# Side-chain replacements in a minibinder against a Sphingomonas SPOR domain-containing protein

Target, a SPOR domain-containing protein from Sphingomonas: MFGAVAVAAVLPAASQAQEQPSTELVLYPKGNYKGAGRHIAGASQSMQLFTVRSVKIPEGMSWELCSGNTFTGCTEFPKSDPGMVMTVRSVRPVAPKITTISGAVGTAVAGPNPSMRGMASEYFVAPATNGARVEVPEGSAEAMSRRAREFCRTRGWRMAVYARLQTLEGRSFLADVLCADNE

Starting binder, 73 residues: DDEQHRIGIEELRFFLAEPDELTARQQRHLYDAFRDWLEANPEPGDENDRELRRLLRRYRRRLRRAIREEAAQ

Folding the sequences together gives this model.
Amino acid sequence: MFGAVAVAAVLPAASQAQEQPSTELVLYPKGNYKGAGRHIAGASQSMQLFTVRSVKIPEGMSWELCSGNTFTGCTEFPKSDPGMVMTVRSVRPVAPKITTISGAVGTAVAGPNPSMRGMASEYFVAPATNGARVEVPEGSAEAMSRRAREFCRTRGWRMAVYARLQTLEGRSFLADVLCADNE
Amino acid sequence: DDEQHRIGIEELRFFLAEPDELTARQQRHLYDAFRDWLEANPEPGDENDRELRRLLRRYRRRLRRAIREEAAQ
Repeated sequence: MFGAVAVAAVLPAASQAQEQPSTELVLYPKGNYKGAGRHIAGASQSMQLFTVRSVKIPEGMSWELCSGNTFTGCTEFPKSDPGMVMTVRSVRPVAPKITTISGAVGTAVAGPNPSMRGMASEYFVAPATNGARVEVPEGSAEAMSRRAREFCRTRGWRMAVYARLQTLEGRSFLADVLCADNE
Repeated sequence: DDEQHRIGIEELRFFLAEPDELTARQQRHLYDAFRDWLEANPEPGDENDRELRRLLRRYRRRLRRAIREEAAQ
């Protein structure tokens, strides 16, 4: 018996482990995310002209795709788009919009985490674990999306398709989390 | 059903997003979740539960309208 069995047993699922840090914009030359995608990690003020017919926007991000260099002639993409046409010379991430609720409603969450569960999704008004609301200390859209996905995974869903923040006396908590297996 | 898992009517009124703040896919997911939940829980319990169901049905109609309007673009 050789290390070939051990090698097979230790084969890492590296792509799965790195899926969470994906913050890259992907530009596709064909619709429905087909063709050789161009991966862009951050702002590019001048790139070789690329005709985009679909675009993947990382979850929780928004990007501007601009027809001119140095961010001129821009269109904002707050989510992936399977069918569009644009010539692109510059791109940059932009701050996504965060819908925040201020104020308190009722008392702090206690006990089990109430939800409205359907066949393909589940809605949580005030997500909680171990009797406490899920806090997002960073207060950013990126952190909100990450923590909402983590919450949904603890409830048996693959992703959070919607989330908001509630601000209570300067602290931010997850609110209105909609969990599902598909976008 | 477990009362410890109930969502209060005040929480739902306070937290529900306006349909136009949601994408079409998010609107569909929420519409389907509320439809399925209402079908699985057809009997109202008390007056608070009746108010909750009225709110959910009204909100679901708003979602359906928003979905139709986006499809019509």

The site combines strand residues of the target, including Tyr123, Val161, Tyr162 and Leu178, with its Pro114–Ser121 loop and terminal Glu183. The binder meets this surface mainly through helices 1 and 2, with some contact from helix 3.

All structures and outcomes are computed, not measured, with each replacement judged by how a model rates the predicted interface. Each candidate is compared with the parent sequence, the best design up to that point. Replaced residues always belong to the binder.

## Leu16→Asn and Arg25→Glu

Leu16, in helix 1, packs against target Tyr123, while Arg25, in helix 2, rests on target Glu183 and hydrogen-bonds to its backbone. Predicted affinity decreases sharply, and the pair is discarded. The model finds no reliable binding arrangement. Lost hydrophobic contact or repulsion from Glu183 could be responsible, but the two effects cannot be separated.

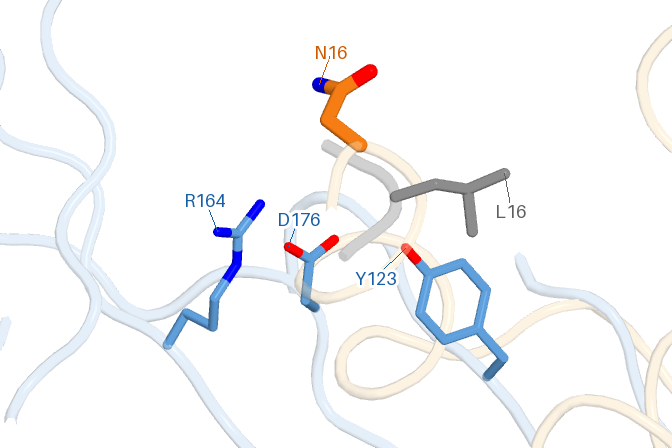
Leu16→Asn overlaid on the parent pose near target Tyr123, Arg164 and Asp176, with the old side chain gray, the new one orange and target residues blue. Throughout, dashed lines are the polar contacts of just the one model drawn; the text counts only contacts that most of the models share.

## Leu56→Ile

Leu56 reaches from helix 3 to target Met116. The candidate scores below the parent sequence and is dropped. Isoleucine still touches Met116, but the binder shifts, separating His5 and Ile7 from target Pro112, Pro114 and Ser115. Branching nearer the backbone may fit this helical position less well, despite similar size and hydrophobicity.

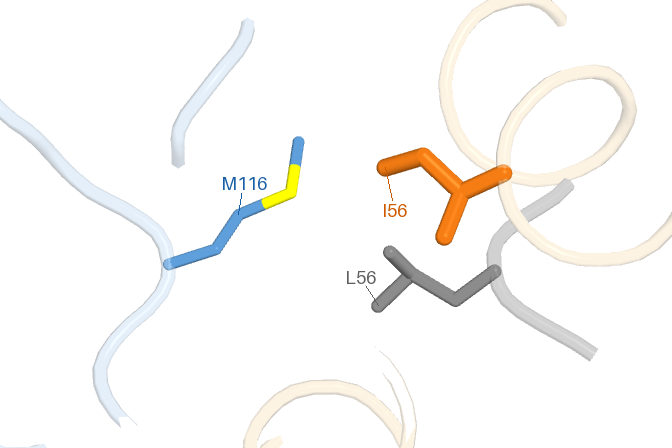
Leu56→Ile beside target Met116.

## Leu12→Asn and Leu56→Phe

Leu12, in helix 1, only grazes target Met116, Tyr123 and Val125; Leu56 lies against Met116. This candidate comes out far behind in the prediction and is not kept. Its placement on the target is uncertain. Asparagine is polar and a poor helix former, and phenylalanine may crowd position 56, so either could disturb the binder.

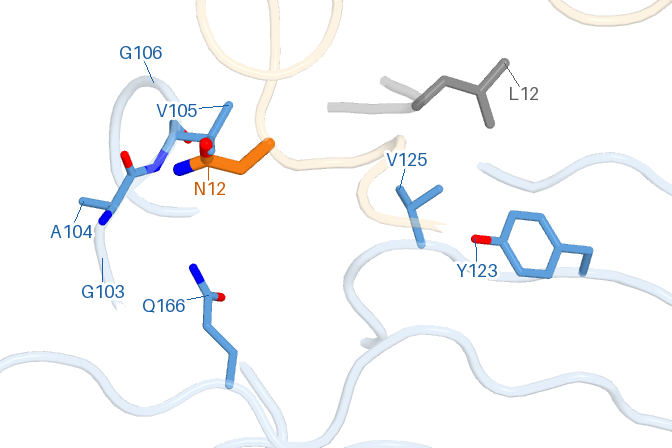
Leu12→Asn overlaid on the parent pose, with target residues including Val105, Tyr123 and Val125.

## Gln4→Met

Gln4, near the start of helix 1, has no persistent contact with the target. Computed binding goes up substantially, and this candidate becomes the parent sequence. Met4 packs on target Ser115 and Met116, and the pose adjusts. Binder His5 and Ile7 lose contacts with the Pro112–Ser115 stretch, while Ile7 gains target Ile101, and Glu10 and Glu11 gain target Pro96. A flexible nonpolar side chain probably suits the surface around Met116 better than an amide does.

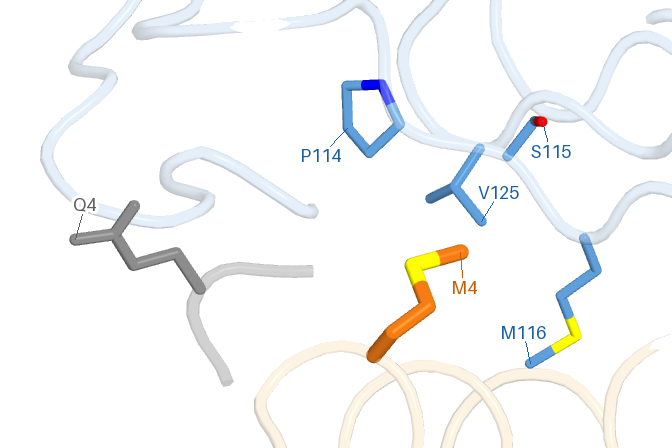
Gln4→Met near target Pro114, Ser115, Met116 and Val125, with the old binder overlaid on the new pose.

## Glu11→Gln

Glu11, in helix 1, touches target Pro96, Tyr123 and Val125 and hydrogen-bonds to Tyr123, but lies near the like-charged Asp176. Predicted affinity is essentially unchanged, so Glu11 stays. Glutamine keeps the packing and hydrogen-bonds to Asp176 instead. Removing the apparent repulsion brings no net benefit, perhaps because it matters little here.

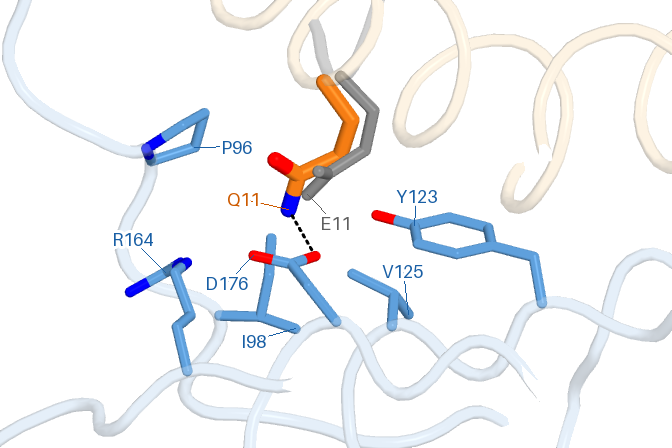
Glu11→Gln among target residues including Pro96, Tyr123, Val125 and Asp176.

## Glu10→Phe and Phe34→Tyr

Glu10, in helix 1, contacts target Pro96, and Phe34, in helix 2, packs against target Met116 and Tyr123. The candidate is greatly inferior by the score and is set aside. No dependable pose emerges. The added hydroxyl at position 34 may be hard to accommodate in a nonpolar contact, although the new ring at position 10 could equally be the cause.

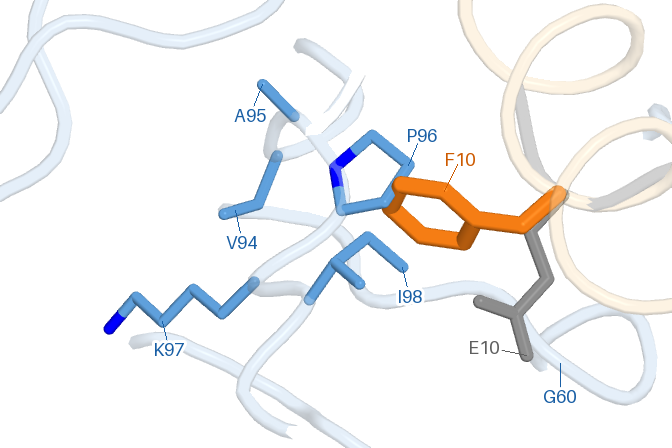
Glu10→Phe overlaid on the parent pose near target Gly60 and Val94–Ile98.

## Phe34→Gln

Here the ring that spans target Met116 and Tyr123 is replaced on its own. Computed binding goes down steeply, and Phe34 is retained. Glutamine reaches Met116 but not Tyr123, and the binder moves, losing helix 1 contacts with target Pro96 and Ile101. This isolated replacement suggests that a broad hydrophobic side chain is needed to join the target's loop and strand surfaces.

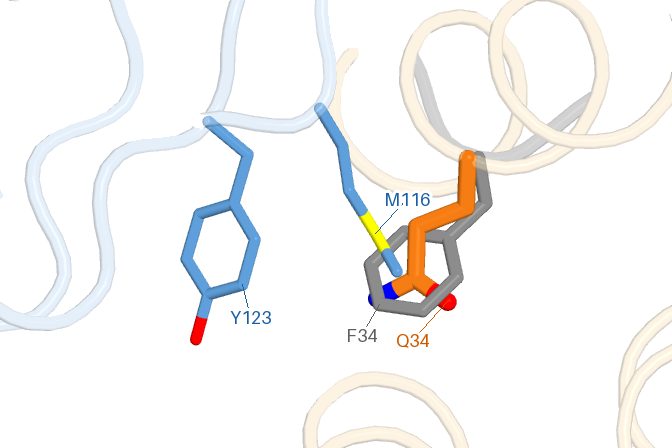
Phe34→Gln with target Met116 and Tyr123, the old binder overlaid on the new pose.

## Asp32→Gly and Phe34→Pro

Both positions are in helix 2, where Asp32 brushes target Ser121 and Phe34 covers target Met116 and Tyr123. The pair scores far below the parent sequence and is abandoned. Gly32 has no stable target contact, Pro34 only skims Met116, and the pose shifts. Besides removing the ring, the pair introduces two residues that tend to destabilize helices, and either effect may contribute.

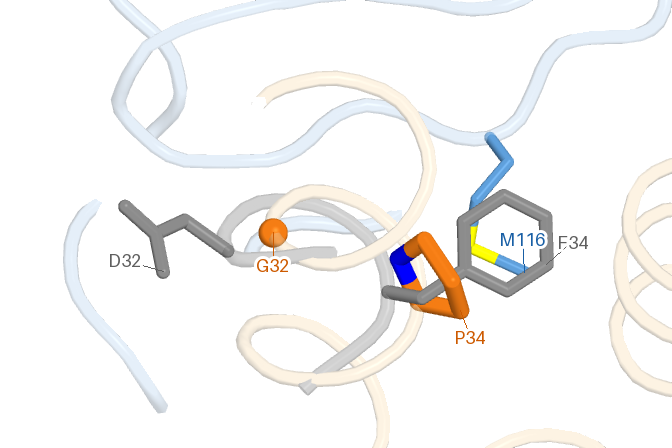
Phe34→Pro and Asp32→Gly with target Met116, the old binder overlaid on the new pose.

## Glu3→Thr and Phe34→Met

Glu3, in helix 1, packs on target Ile101 and hydrogen-bonds to Ser102; Phe34 again starts against Met116 and Tyr123. A large decrease in predicted affinity follows, and the parent sequence stands. The binder adopts a different pose, with Thr3 making no lasting target contact and Met34 touching only Met116. Hydrophobicity alone may be insufficient at position 34, but the lost Glu3 hydrogen bonds confound that reading.

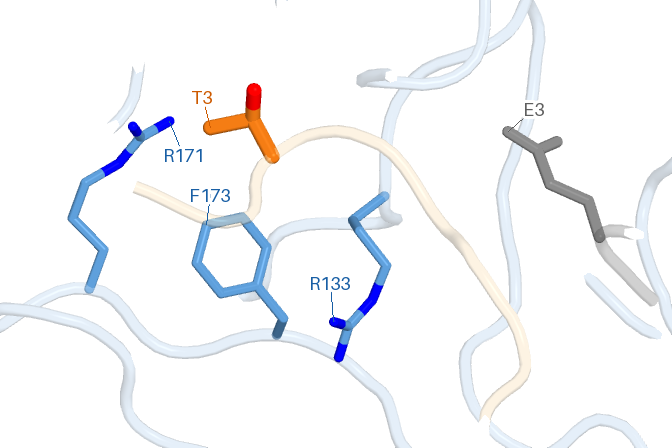
Glu3→Thr with target Arg133, Arg171 and Phe173, the old binder overlaid on the new pose.

## Met4→Trp and Phe14→Ile

In helix 1, Met4 lies on target Ser115 and Met116, and Phe14 lies along target Pro93–Pro96. The candidate comes out behind in the prediction, so neither replacement is carried forward. Trp4 extends its contacts to target Pro114 and Val125, while Ile14 moves to Thr100. In the shifted pose, Glu10 and Glu11 leave target Pro96, and Arg13 loses its hydrogen bond to the backbone of target Glu59. The bulky indole may displace the helix, though Ile14 could also be responsible.

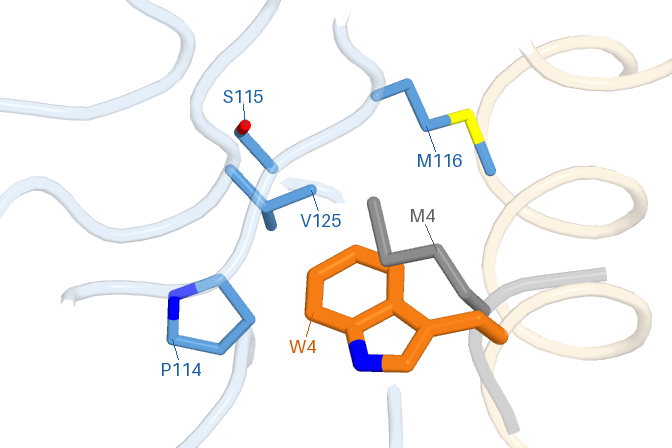
Met4→Trp against target Pro114, Ser115, Met116 and Val125.

## Arg25→Lys

Arg25 rests against target Glu183 from helix 2. The candidate scores about level with the parent sequence, which is kept. Lysine makes the same contact, suggesting that either long, positively charged side chain can serve beside this acidic residue.

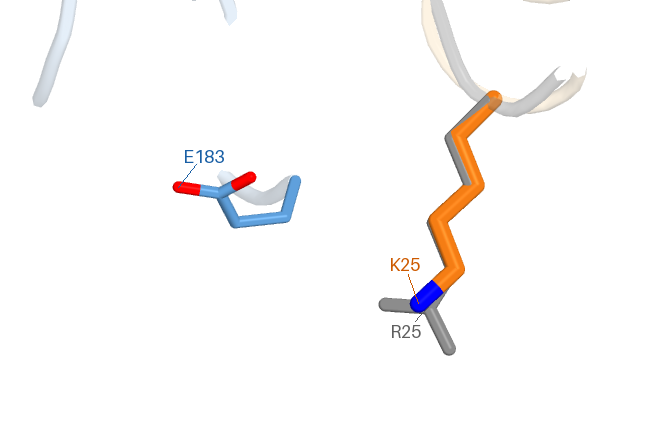
Arg25→Lys beside target Glu183.

## Arg58→Ala

Arg58, in helix 3, hydrogen-bonds to target Thr23, outside the main site. Computed binding hardly moves, and the replacement is not adopted. Alanine loses this contact, so the peripheral hydrogen bond appears to contribute little.

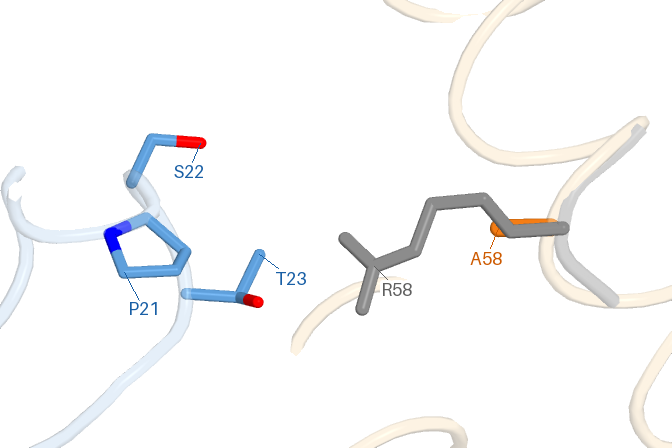
Arg58→Ala near target Pro21, Ser22 and Thr23.

## Leu55→Tyr

Leu55, in helix 3, makes no consistent contact with the target. Predicted affinity decreases markedly, and leucine stays. Tyr55 does not engage the target either, yet the pose shifts and binder Met4 leaves target Ser115 and Met116. Direct contacts at position 55 do not explain this; the larger ring may alter packing between the binder's helices.

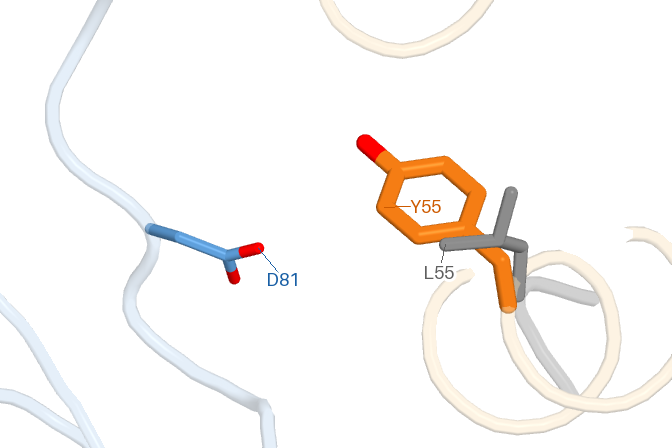
Leu55→Tyr with target Asp81, the old binder overlaid on the new pose.

## Phe14→His and Phe15→Tyr

These helix 1 neighbors touch different surfaces, Phe14 meeting target Pro93–Pro96 and Phe15 meeting target Tyr162. The candidate is superior by the score and becomes the parent sequence. His14 has no regular target contact, whereas Tyr15 packs against and hydrogen-bonds to target Tyr123. Binder Met4, His29 and Leu30 gain contacts with target Pro114, Glu183 and Leu178, respectively.

The contacts with target Pro96 and Glu59 disappear, as they do with Met4→Trp and Phe14→Ile, so they seem dispensable. The new hydroxyl plausibly helps seat the binder on Tyr123, but neither replacement is tested alone.

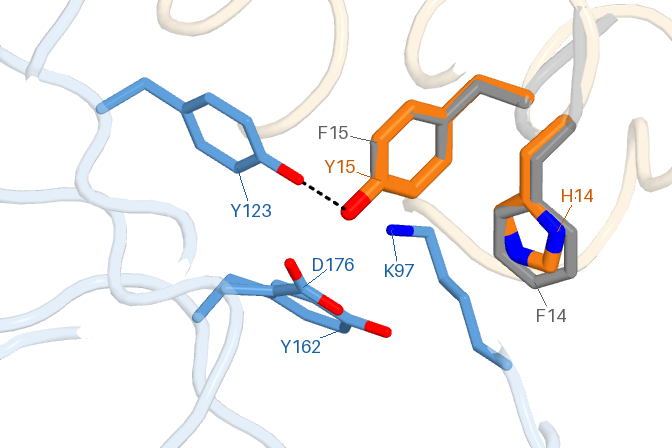
Phe14→His and Phe15→Tyr with target Lys97, Tyr123, Tyr162 and Asp176, the old binder overlaid on the new pose.

## Glu11→Lys

Glu11 now packs on target Tyr123 and Val125, hydrogen-bonds to Tyr123 and remains close to Asp176. The prediction puts the candidate roughly even with the parent sequence, and glutamate is retained. Lys11 forms a salt bridge with target Asp176 but approaches the positively charged Arg164, and binder Tyr15 loses its packing on Tyr123. With both charges nearby on the target, gains and losses may cancel.

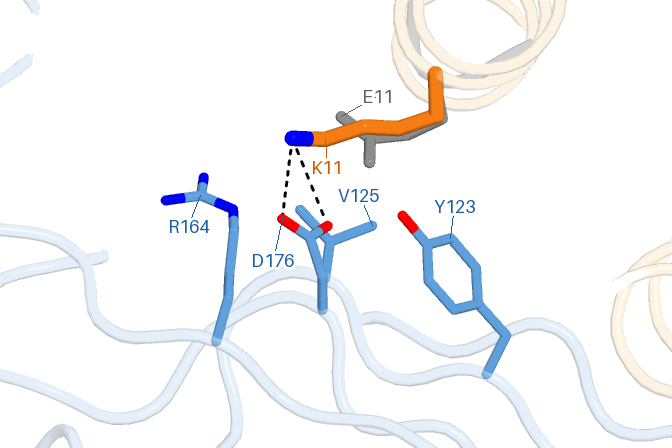
Glu11→Lys with target Tyr123, Val125, Arg164 and Asp176, the old binder overlaid on the new pose.

## The resulting design and what the target favors

The best design carries Gln4→Met, Phe14→His and Phe15→Tyr. It scores far above the starting binder, and its interface is predicted with confidence.

Final binder: DDEMHRIGIEELRHYLAEPDELTARQQRHLYDAFRDWLEANPEPGDENDRELRRLLRRYRRRLRRAIREEAAQ

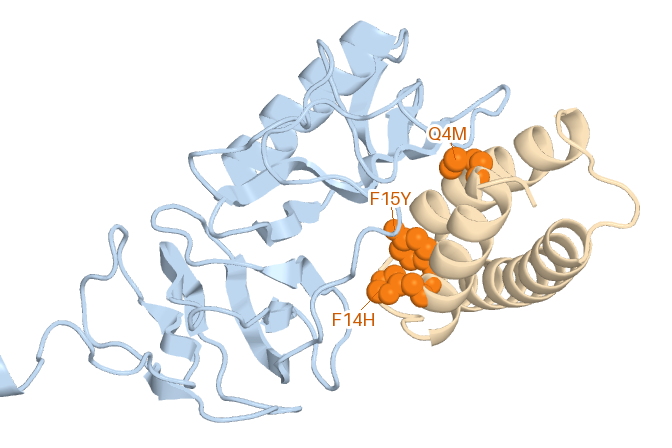
The final complex, with the target pale blue, the binder pale orange and side chains that differ from the start shown as orange spheres.

The predictions favor nonpolar cover around target Met116 and Tyr123. Methionine suits binder position 4, against the Pro114–Met116 stretch, and phenylalanine suits position 34, where every candidate that replaces it falls far behind, although only glutamine is tested alone. Tyrosine at 15, paired with histidine at 14, adds a hydrogen bond to target Tyr123.

Several unvaried binder residues complete the modelled interface. Ile7, Leu30, Ala33 and Trp37 supply hydrophobic packing, Glu21 and Leu22 meet target Tyr162, and Gln26, His29 and Asp36 hydrogen-bond to the target backbone.

Position 11 accepts glutamate, glutamine or lysine, position 25 arginine or lysine, and position 58 alanine, all without predicted gain. The predictions argue against swapping Leu55 for tyrosine, Leu56 for isoleucine or Phe34 for glutamine. Evidence from paired replacements also cautions, less firmly, against asparagine at 12 or 16, an acid at 25, tryptophan at 4, and glycine or proline within helix 2.